# Redesigning an antibody Fv against an XRE family transcriptional regulator

The surface covered by the binder lay on a bacterial transcriptional regulator of the XRE family and was built from helices and their adjoining loops. It was chemically mixed, with lysines and arginines alongside glutamates, uncharged polar residues and a few hydrocarbon side chains.

Target sequence: MFNKNMEIESLLKRLGQRLKEARLARNESQALFAERLGLTRQSYSRMEKGSPQTLIGNWIAAGSILGRLDDWKDIFAENEDLFAKYEKKSGKRQRAGTRRNQRK

Starting Fv sequence: VH: QVQLVESGPALVKPTQTLTLTCSFSGFSLTNDEIEVSWIRQPPGKALEWLALIEADDTKSYSSSLKTRLTISKDTSKSQVVLTMTNMDPVDTATYYCARLLVNLFEDEYRFDLWGRGTLVTVSS VL: QPVLTQPPSASGTPGQRVTISCSGSSSKIGSSSISWYQQVPGTAPKLLIYGSSKRASGVPDRFSGSKSATSASLAISGLQSEDEADYYCAAFDDDTDDIAVFGGGTKLTVL

Structure prediction before any mutation:
Amino acid sequence: MFNKNMEIESLLKRLGQRLKEARLARNESQALFAERLGLTRQSYSRMEKGSPQTLIGNWIAAGSILGRLDDWKDIFAENEDLFAKYEKKSGKRQRAGTRRNQRK
Amino acid sequence: QVQLVESGPALVKPTQTLTLTCSFSGFSLTNDEIEVSWIRQPPGKALEWLALIEADDTKSYSSSLKTRLTISKDTSKSQVVLTMTNMDPVDTATYYCARLLVNLFEDEYRFDLWGRGTLVTVSS
Amino acid sequence: QPVLTQPPSASGTPGQRVTISCSGSSSKIGSSSISWYQQVPGTAPKLLIYGSSKRASGVPDRFSGSKSATSASLAISGLQSEDEADYYCAAFDDDTDDIAVFGGGTKLTVL
């Protein structure tokens, strides 16, 4: 049984709603999108409603279908990775005073 | 106050189409946590789920009967309608409409409110 | 075709504890929300238990439910003559077109 948390429930409902909007923007039915995910239409309908029972693999697969797989790639990235990504994206040089990790 | 009432013909001839109406009051079918379902029970036999309809008009049908069933709703009239084609004497049963309460977060589903049922006899 | 198996009958004497089982595959029972219904002959079913173990409003404490990976159980303690009825389990399964499935029912006789 999944413990209730109002912030988590709200996030899941919002994620489901965003998925629904993305599918409708592509003019795809629930049945078609479910088939592409290997889900029944009923299971997919619950996913769009933010079911906490939806496997994480299904969310990631939905992202791939929508051309949004990159949204998932950084979700648990290390802070240094996120910071480096921000600096690279903004065009900033990494300053000498920033302590470098020897990881690679 | 909070209730569902089934209505429709008591007698249907073989091959005819059955139309049943569920009129409900005391709640509305505008909340994703509330669904309406049809369930039947042949005399002396077990309950059999037939179909359900959700507030967003998503419909689900029993796999064995789905080619014969159509469910629809009219939210302004607080009604859900079931149509079942090509009736046969084996379809003689009491037909119930029921409210399904759904809490996806707690994974809880229950038919918490049932109509009294309406007996439909299929006979020549 | 029902995938939930209940014994067709059960019996007990007043004051006894009786259990009614509802068996199925581990994917049907273990991952499903289970509910239990009481049906007195000639009446509509009435919700007793949902979420496998929660009592519906107005249901006496002597009714309880439990679930394992392949089985769910309804227990009735302090059996009373008015408990004589048919009892149905139901499972909800989004993995098939058959969203809701009822067990075959158990006729409880109070001796």

All structures described here were computed, so every effect on binding should be read as a prediction and not a measurement. Residues are numbered sequentially along each chain, with binder residues marked VH or VL. Each variant was made from the best design so far, called the baseline, and compared with it. The first baseline was the starting Fv, which could not be placed on the target with confidence.

## VH Ser60→Leu

This change in CDR-H2 was predicted to hurt binding. A small hydroxyl side chain gave way to a branched hydrocarbon unable to form hydrogen bonds. Either the added bulk or the lost polarity may have mattered, but neither design had a reliable pose to consult. Serine was kept.

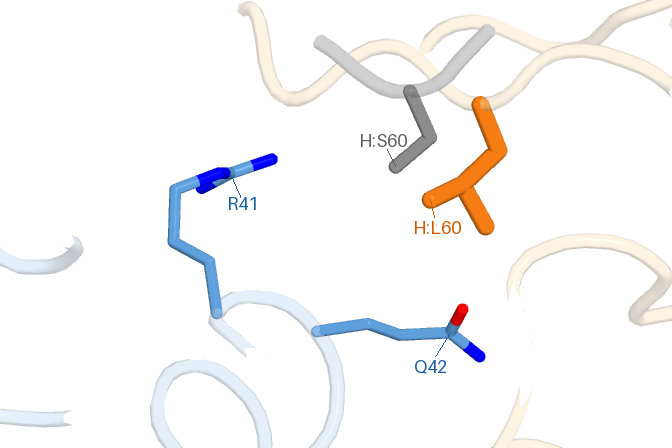
VH Ser60→Leu, with the old side chain in gray, the new one in orange, and target Arg41 and Gln42 in blue. Each close-up shows one of several predicted models, with close polar atoms joined by dashes; the discussion ignores those that don't recur across predictions.

## VH Asp32→Ile

The VH Asp32→Ile substitution reduced predicted affinity. It took a negative charge out of CDR-H1 and left a nonpolar group in its place. The binding geometry was uncertain before and after, so the loss could not be traced to a particular contact. Aspartate stayed.

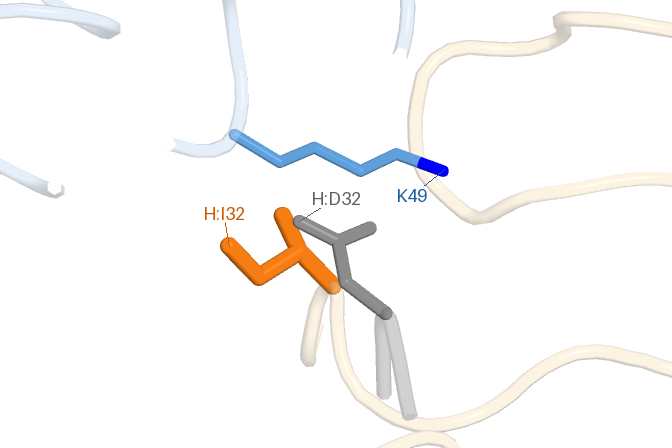
VH Asp32→Ile, shown with target Lys49.

## VH Ser60→Lys

With lysine at VH position 60, computed binding suffered, and the placement of the Fv remained doubtful. Leucine and lysine differ in charge, but both are larger than serine and lack its hydroxyl. Together they suggested a preference for a small polar residue, and serine was again retained.

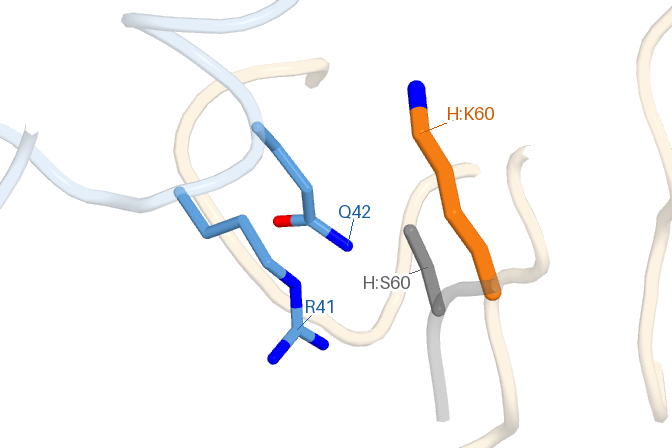
VH Ser60→Lys, shown with target Arg41 and Gln42.

## VH Phe105→Pro

With this CDR-H3 change, the modelled association seemed to deteriorate. Proline removed a broad aromatic surface and also restricted the loop backbone. Without a dependable pose, the two effects could not be separated. The variant was dropped.

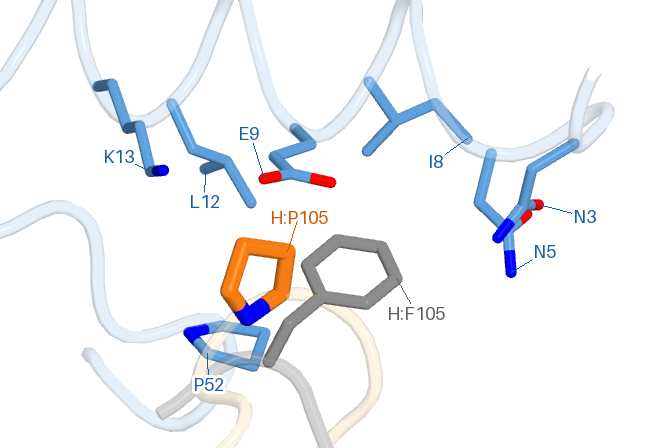
VH Phe105→Pro, shown with target residues including Ile8, Glu9, Leu12 and Pro52.

## VH Phe105→Asp

The Fv carrying VH Phe105→Asp was a weaker predicted binder than the baseline. It too lacked a trustworthy placement. Aspartate, like proline, gave up the aromatic ring, which hinted that this position benefited from a large nonpolar surface. The baseline stood.

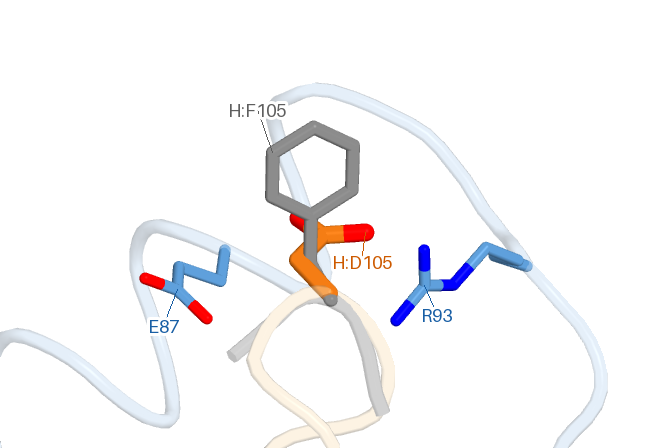
VH Phe105→Asp, with the old binder laid onto the new pose and target Glu87 and Arg93 drawn.

## VH Leu104→Trp

Tryptophan at the neighboring CDR-H3 position appeared to harm binding in the model. Both side chains are hydrophobic, so the size or rigid shape of the indole may have been the difficulty, although no reliable contacts were available to confirm this. Leucine remained.

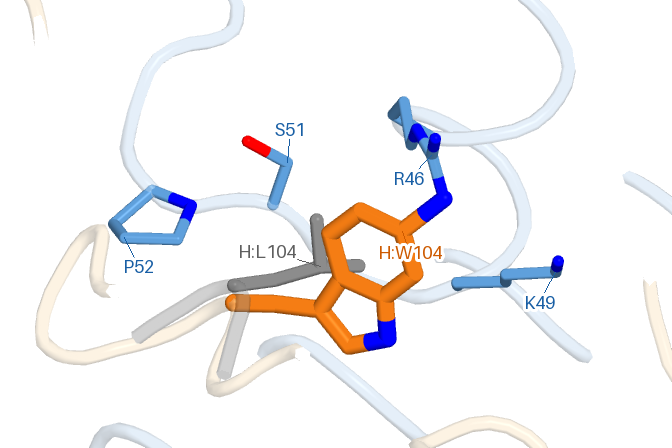
VH Leu104→Trp, shown with target Arg46, Lys49, Ser51 and Pro52.

## VH Tyr109→Glu

The VH Tyr109→Glu substitution lowered the expected affinity. It exchanged an aromatic CDR-H3 residue for a flexible acid. An acid might seem suited to a surface bearing arginines and lysines, yet the Fv still found no well-defined position on it. The change was discarded.

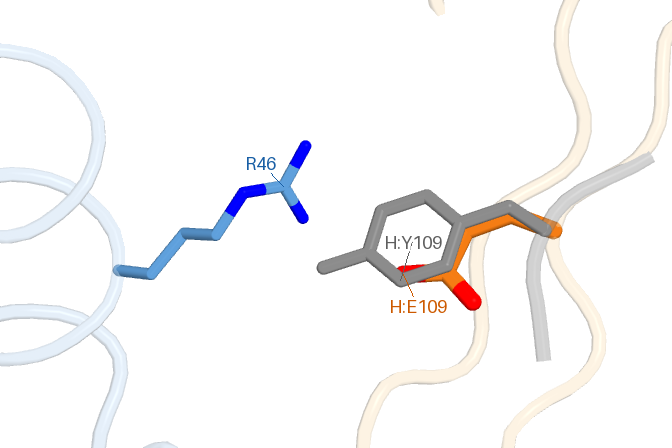
VH Tyr109→Glu, shown with target Arg46.

## VH Glu106→Val

When VH Glu106 became valine, predicted binding declined. Here CDR-H3 lost an acid and gained a β-branched hydrocarbon, which is less readily solvated and allows the backbone less freedom. The complex was too uncertain to show whether either property was responsible. Glutamate was kept.

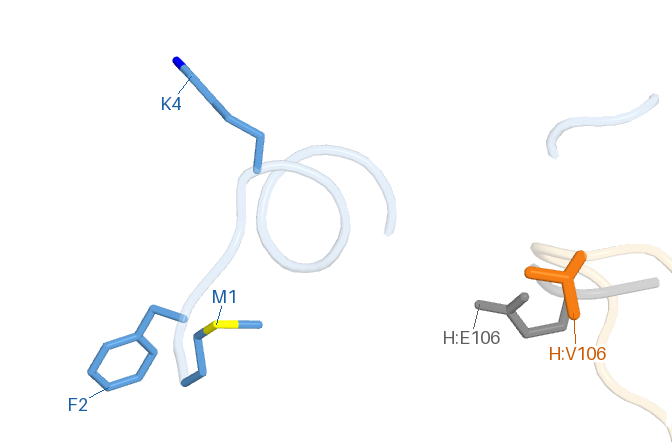
VH Glu106→Val, shown with target Met1, Phe2 and Lys4.

## VH Phe105→Thr

With threonine at VH position 105, the computed association seemed to weaken, and no convincing pose emerged. A cyclic, an acidic and a neutral polar replacement had now all fared worse than phenylalanine. Their shared loss of aromatic bulk was the simplest inferred cause. The starting Fv remained the baseline.

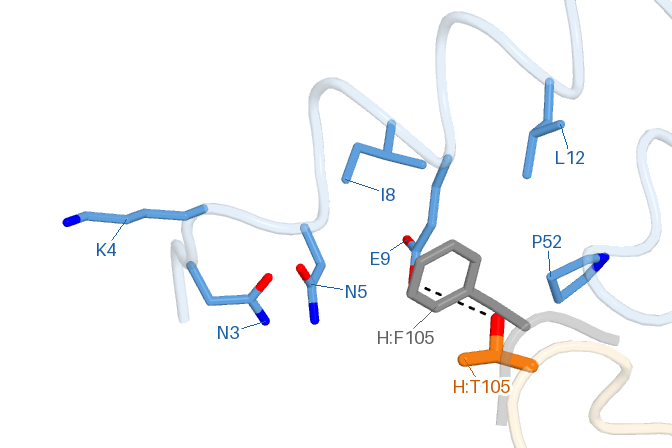
VH Phe105→Thr, shown with target residues including Asn5, Ile8, Leu12 and Pro52.

## VH Phe105→Trp

The Fv with VH Phe105→Trp was a stronger predicted binder than the baseline. For the first time, the model placed it on the target with some confidence. VH Trp105 rested against target Phe2, Ile8, Glu9, Leu12 and Pro52, spanning the N-terminal region and a loop distant in sequence.

These partners are mostly nonpolar, and even glutamate offers methylene groups for packing. The larger indole probably covered this patch more fully than a phenyl ring could, an interpretation that also fitted the poorer results with proline, aspartate and threonine. This variant became the baseline.

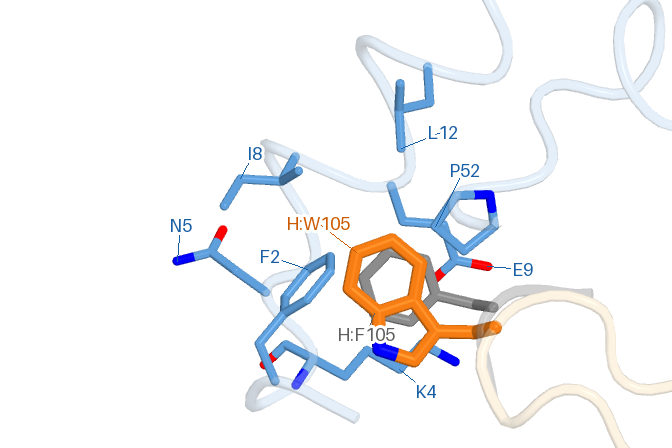
VH Phe105→Trp, shown with target residues including Phe2, Ile8, Glu9, Leu12 and Pro52.

## VH Asp56→Leu

This CDR-H2 change was predicted to impair binding. In the baseline, VH Asp56 formed a salt bridge with target Lys49. Leucine has a similar branched outline but no charge, and the variant no longer held a reliable pose. The carboxylate therefore seemed to help orient the Fv on the basic part of the surface, and it was retained.

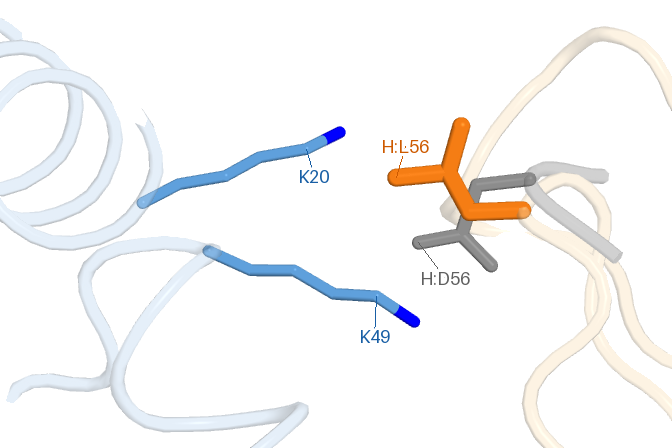
VH Asp56→Leu, shown with target Lys20 and Lys49.

## VL Asp97→Pro

The VL Asp97→Pro substitution was roughly neutral for predicted affinity. The aspartate, in CDR-L3, had only grazed target Gln42, and proline made no persistent contact with the target. Little was apparently at stake in so marginal an interaction. The change was not carried forward.

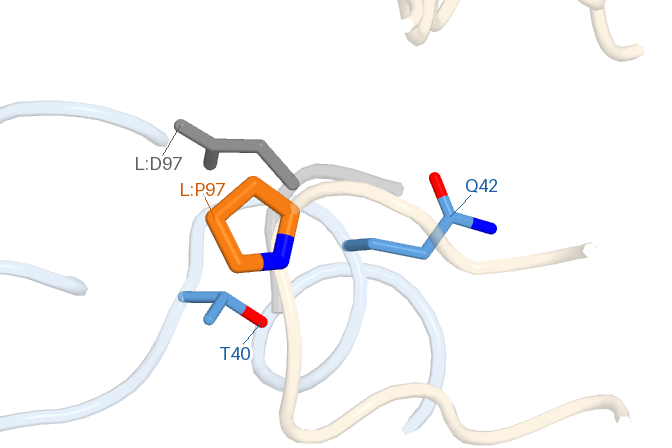
VL Asp97→Pro, shown with target Thr40 and Gln42.

## VH Glu106→Ile

With isoleucine at VH position 106, computed binding suffered severely. The glutamate had made only glancing contact with target Met1, yet without it the Fv could no longer be placed confidently.

That contact did not explain so large a loss. Valine and isoleucine are both nonpolar and β-branched, and both were unfavorable here, so they may have disturbed the shape or solvation of CDR-H3. Glutamate stayed in the baseline.

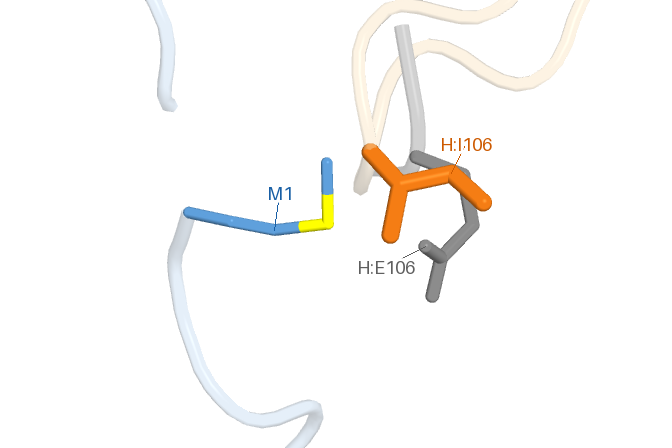
VH Glu106→Ile, shown with target Met1.

## VH Thr58→Gln

With VH Thr58→Gln, the modelled association seemed to improve greatly. This CDR-H2 threonine had lain against target Arg41, whereas the longer glutamine lay against target Gln30.

The surrounding charge pairs also shifted. VH Glu54 gave up a salt bridge with target Arg46 and formed one with target Arg41, while VH Glu35 gained one with target Lys49. Replacing threonine may have freed Arg41 and let the acidic residues of the Fv meet the basic surface in better register. One potentially repulsive contact appeared, with VH Glu33 close to target Glu9, but any cost was apparently outweighed. The variant became the new baseline.

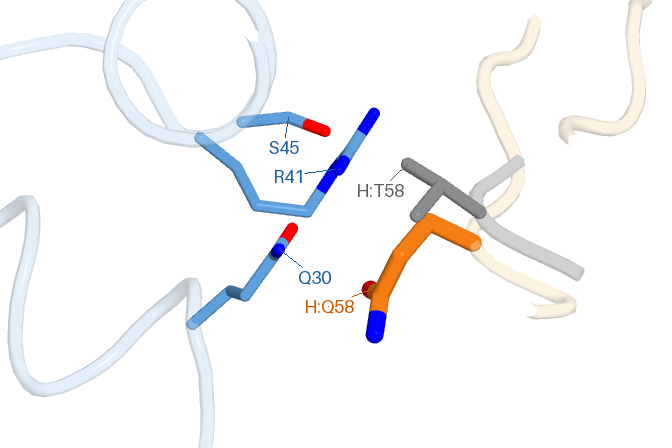
VH Thr58→Gln, shown with target Gln30, Arg41 and Ser45.

## VH Val102→Ile

The Fv bearing VH Val102→Ile was predicted to bind more strongly than the baseline. Both valine and isoleucine merely brushed target Arg46, so the contacts offered no clear explanation. The extra methylene group may have improved packing within CDR-H3 while preserving the branched, nonpolar character of the position. The change was carried forward.

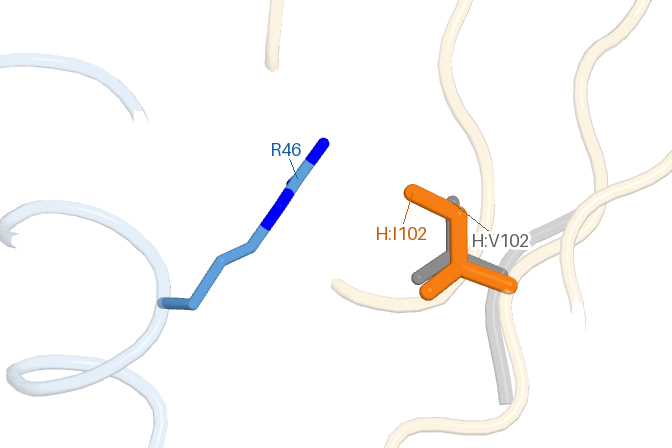
VH Val102→Ile, shown with target Arg46.

## VH Tyr109→Glu on the updated baseline

The VH Tyr109→Glu substitution reduced predicted affinity in this background too. Tyrosine had touched target Arg46 only lightly, and glutamate formed a salt bridge with it. Elsewhere, however, the backbone hydrogen bond from VH Leu104 to target Gln53 disappeared, as did the hydrogen bond between VL Asp95 and target Ser43.

The new charge pair seemed to come at the expense of the fit around it. Since glutamate had also been unfavorable in the starting Fv, the aromatic ring may have helped support the loop. Tyrosine was kept.

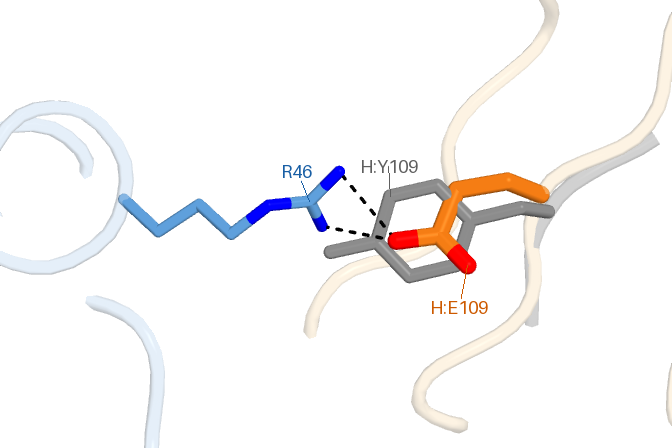
VH Tyr109→Glu, drawn with target Arg46.

## VL Asp97→Pro on the updated baseline

With proline at VL position 97, computed binding was again essentially unaffected. The slight contact of aspartate with target Gln42 was replaced by a backbone hydrogen bond to that residue. VH Trp105 also gained a backbone hydrogen bond to target Gln53, and VH Tyr109 a hydrogen bond to target Arg46.

Against these gains, the hydrogen bond joining the main chains of VL Asp94 and target Ser43 was lost. The exchanges appeared to balance, and the baseline was left as it was.

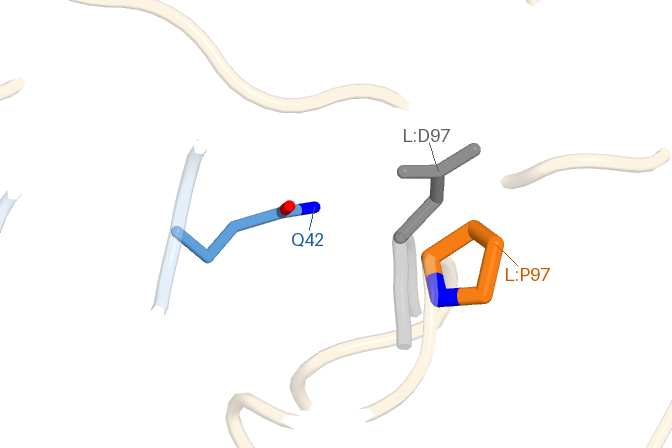
VL Asp97→Pro, shown with target Gln42.

## VL Ile99→Phe

With this CDR-L3 change, the predicted association seemed to hold. Phenylalanine sat against target Gln42, as isoleucine had. New hydrogen bonds linked VH Tyr109 to target Arg46 and VL Asp94 to target Gln42, but they brought no clear benefit. A polar glutamine probably offered little additional nonpolar surface for a larger ring to bury. Isoleucine was retained.

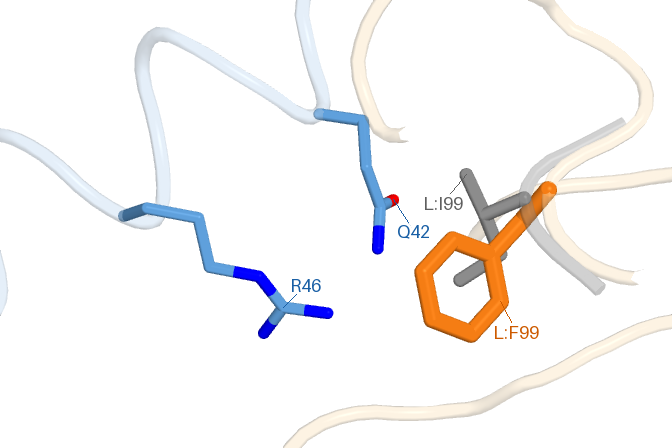
VL Ile99→Phe, shown with target Gln42 and Arg46.

## VH Thr58→Gln/Val102→Ile/Phe105→Trp

The best design overall combined these VH changes with an unaltered VL. It was predicted to bind far better than the starting Fv, although its interface was modelled with only moderate confidence.

Final Fv sequence: VH: QVQLVESGPALVKPTQTLTLTCSFSGFSLTNDEIEVSWIRQPPGKALEWLALIEADDQKSYSSSLKTRLTISKDTSKSQVVLTMTNMDPVDTATYYCARLLINLWEDEYRFDLWGRGTLVTVSS VL: QPVLTQPPSASGTPGQRVTISCSGSSSKIGSSSISWYQQVPGTAPKLLIYGSSKRASGVPDRFSGSKSATSASLAISGLQSEDEADYYCAAFDDDTDDIAVFGGGTKLTVL

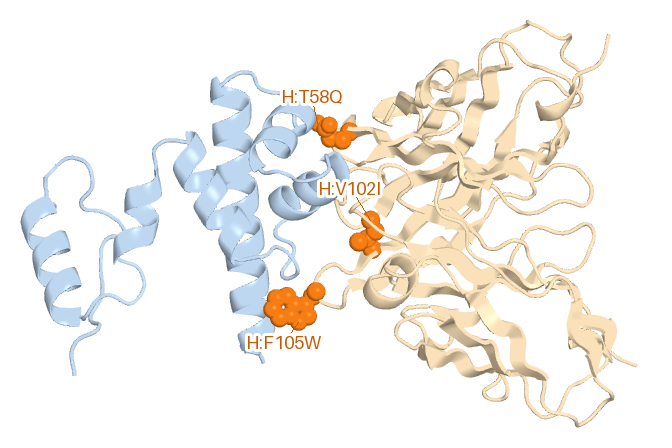
The whole final complex, with the target in pale blue, the binder in pale orange and the side chains that differ from the start as orange spheres.

## What this target wanted from a binder

The predictions favored a large aromatic side chain at VH position 105. In the final model, tryptophan there covered target Asn5, Ile8, Glu9, Leu12 and Pro52. Beside it, the smaller aliphatic VH Leu104 lay against target Arg46, Lys49 and Ser51 and made a backbone hydrogen bond to target Gln53. Isoleucine was preferred to valine at VH position 102, perhaps as support for the loop.

They also favored well-placed acids facing the basic residues. VH Glu35 paired with target Arg46 and Lys49, VH Glu54 with target Arg41 and Lys49, VH Asp56 now with target Lys20, and VL Asp94 with target Arg46. Of these acids, only VH Asp56 was tested by substitution. Polar residues filled out the interface, with VH Gln58 against target Gln30, the small VH Ser60 hydrogen-bonded to target Arg41, and VL Asp94 and Asp95 hydrogen-bonded to target Ser43.

The changes to avoid, by these predictions, were smaller nonaromatic residues at VH position 105, tryptophan at VH position 104, leucine or lysine at VH position 60, and hydrocarbons in place of VH Asp32, Asp56 or Glu106. The changes tried at VL positions 97 and 99 were tolerated without clear gain. An added acid at VH position 109 was disfavored even when it formed a salt bridge, so a new charge pair was best judged by its predicted effect on the whole interface.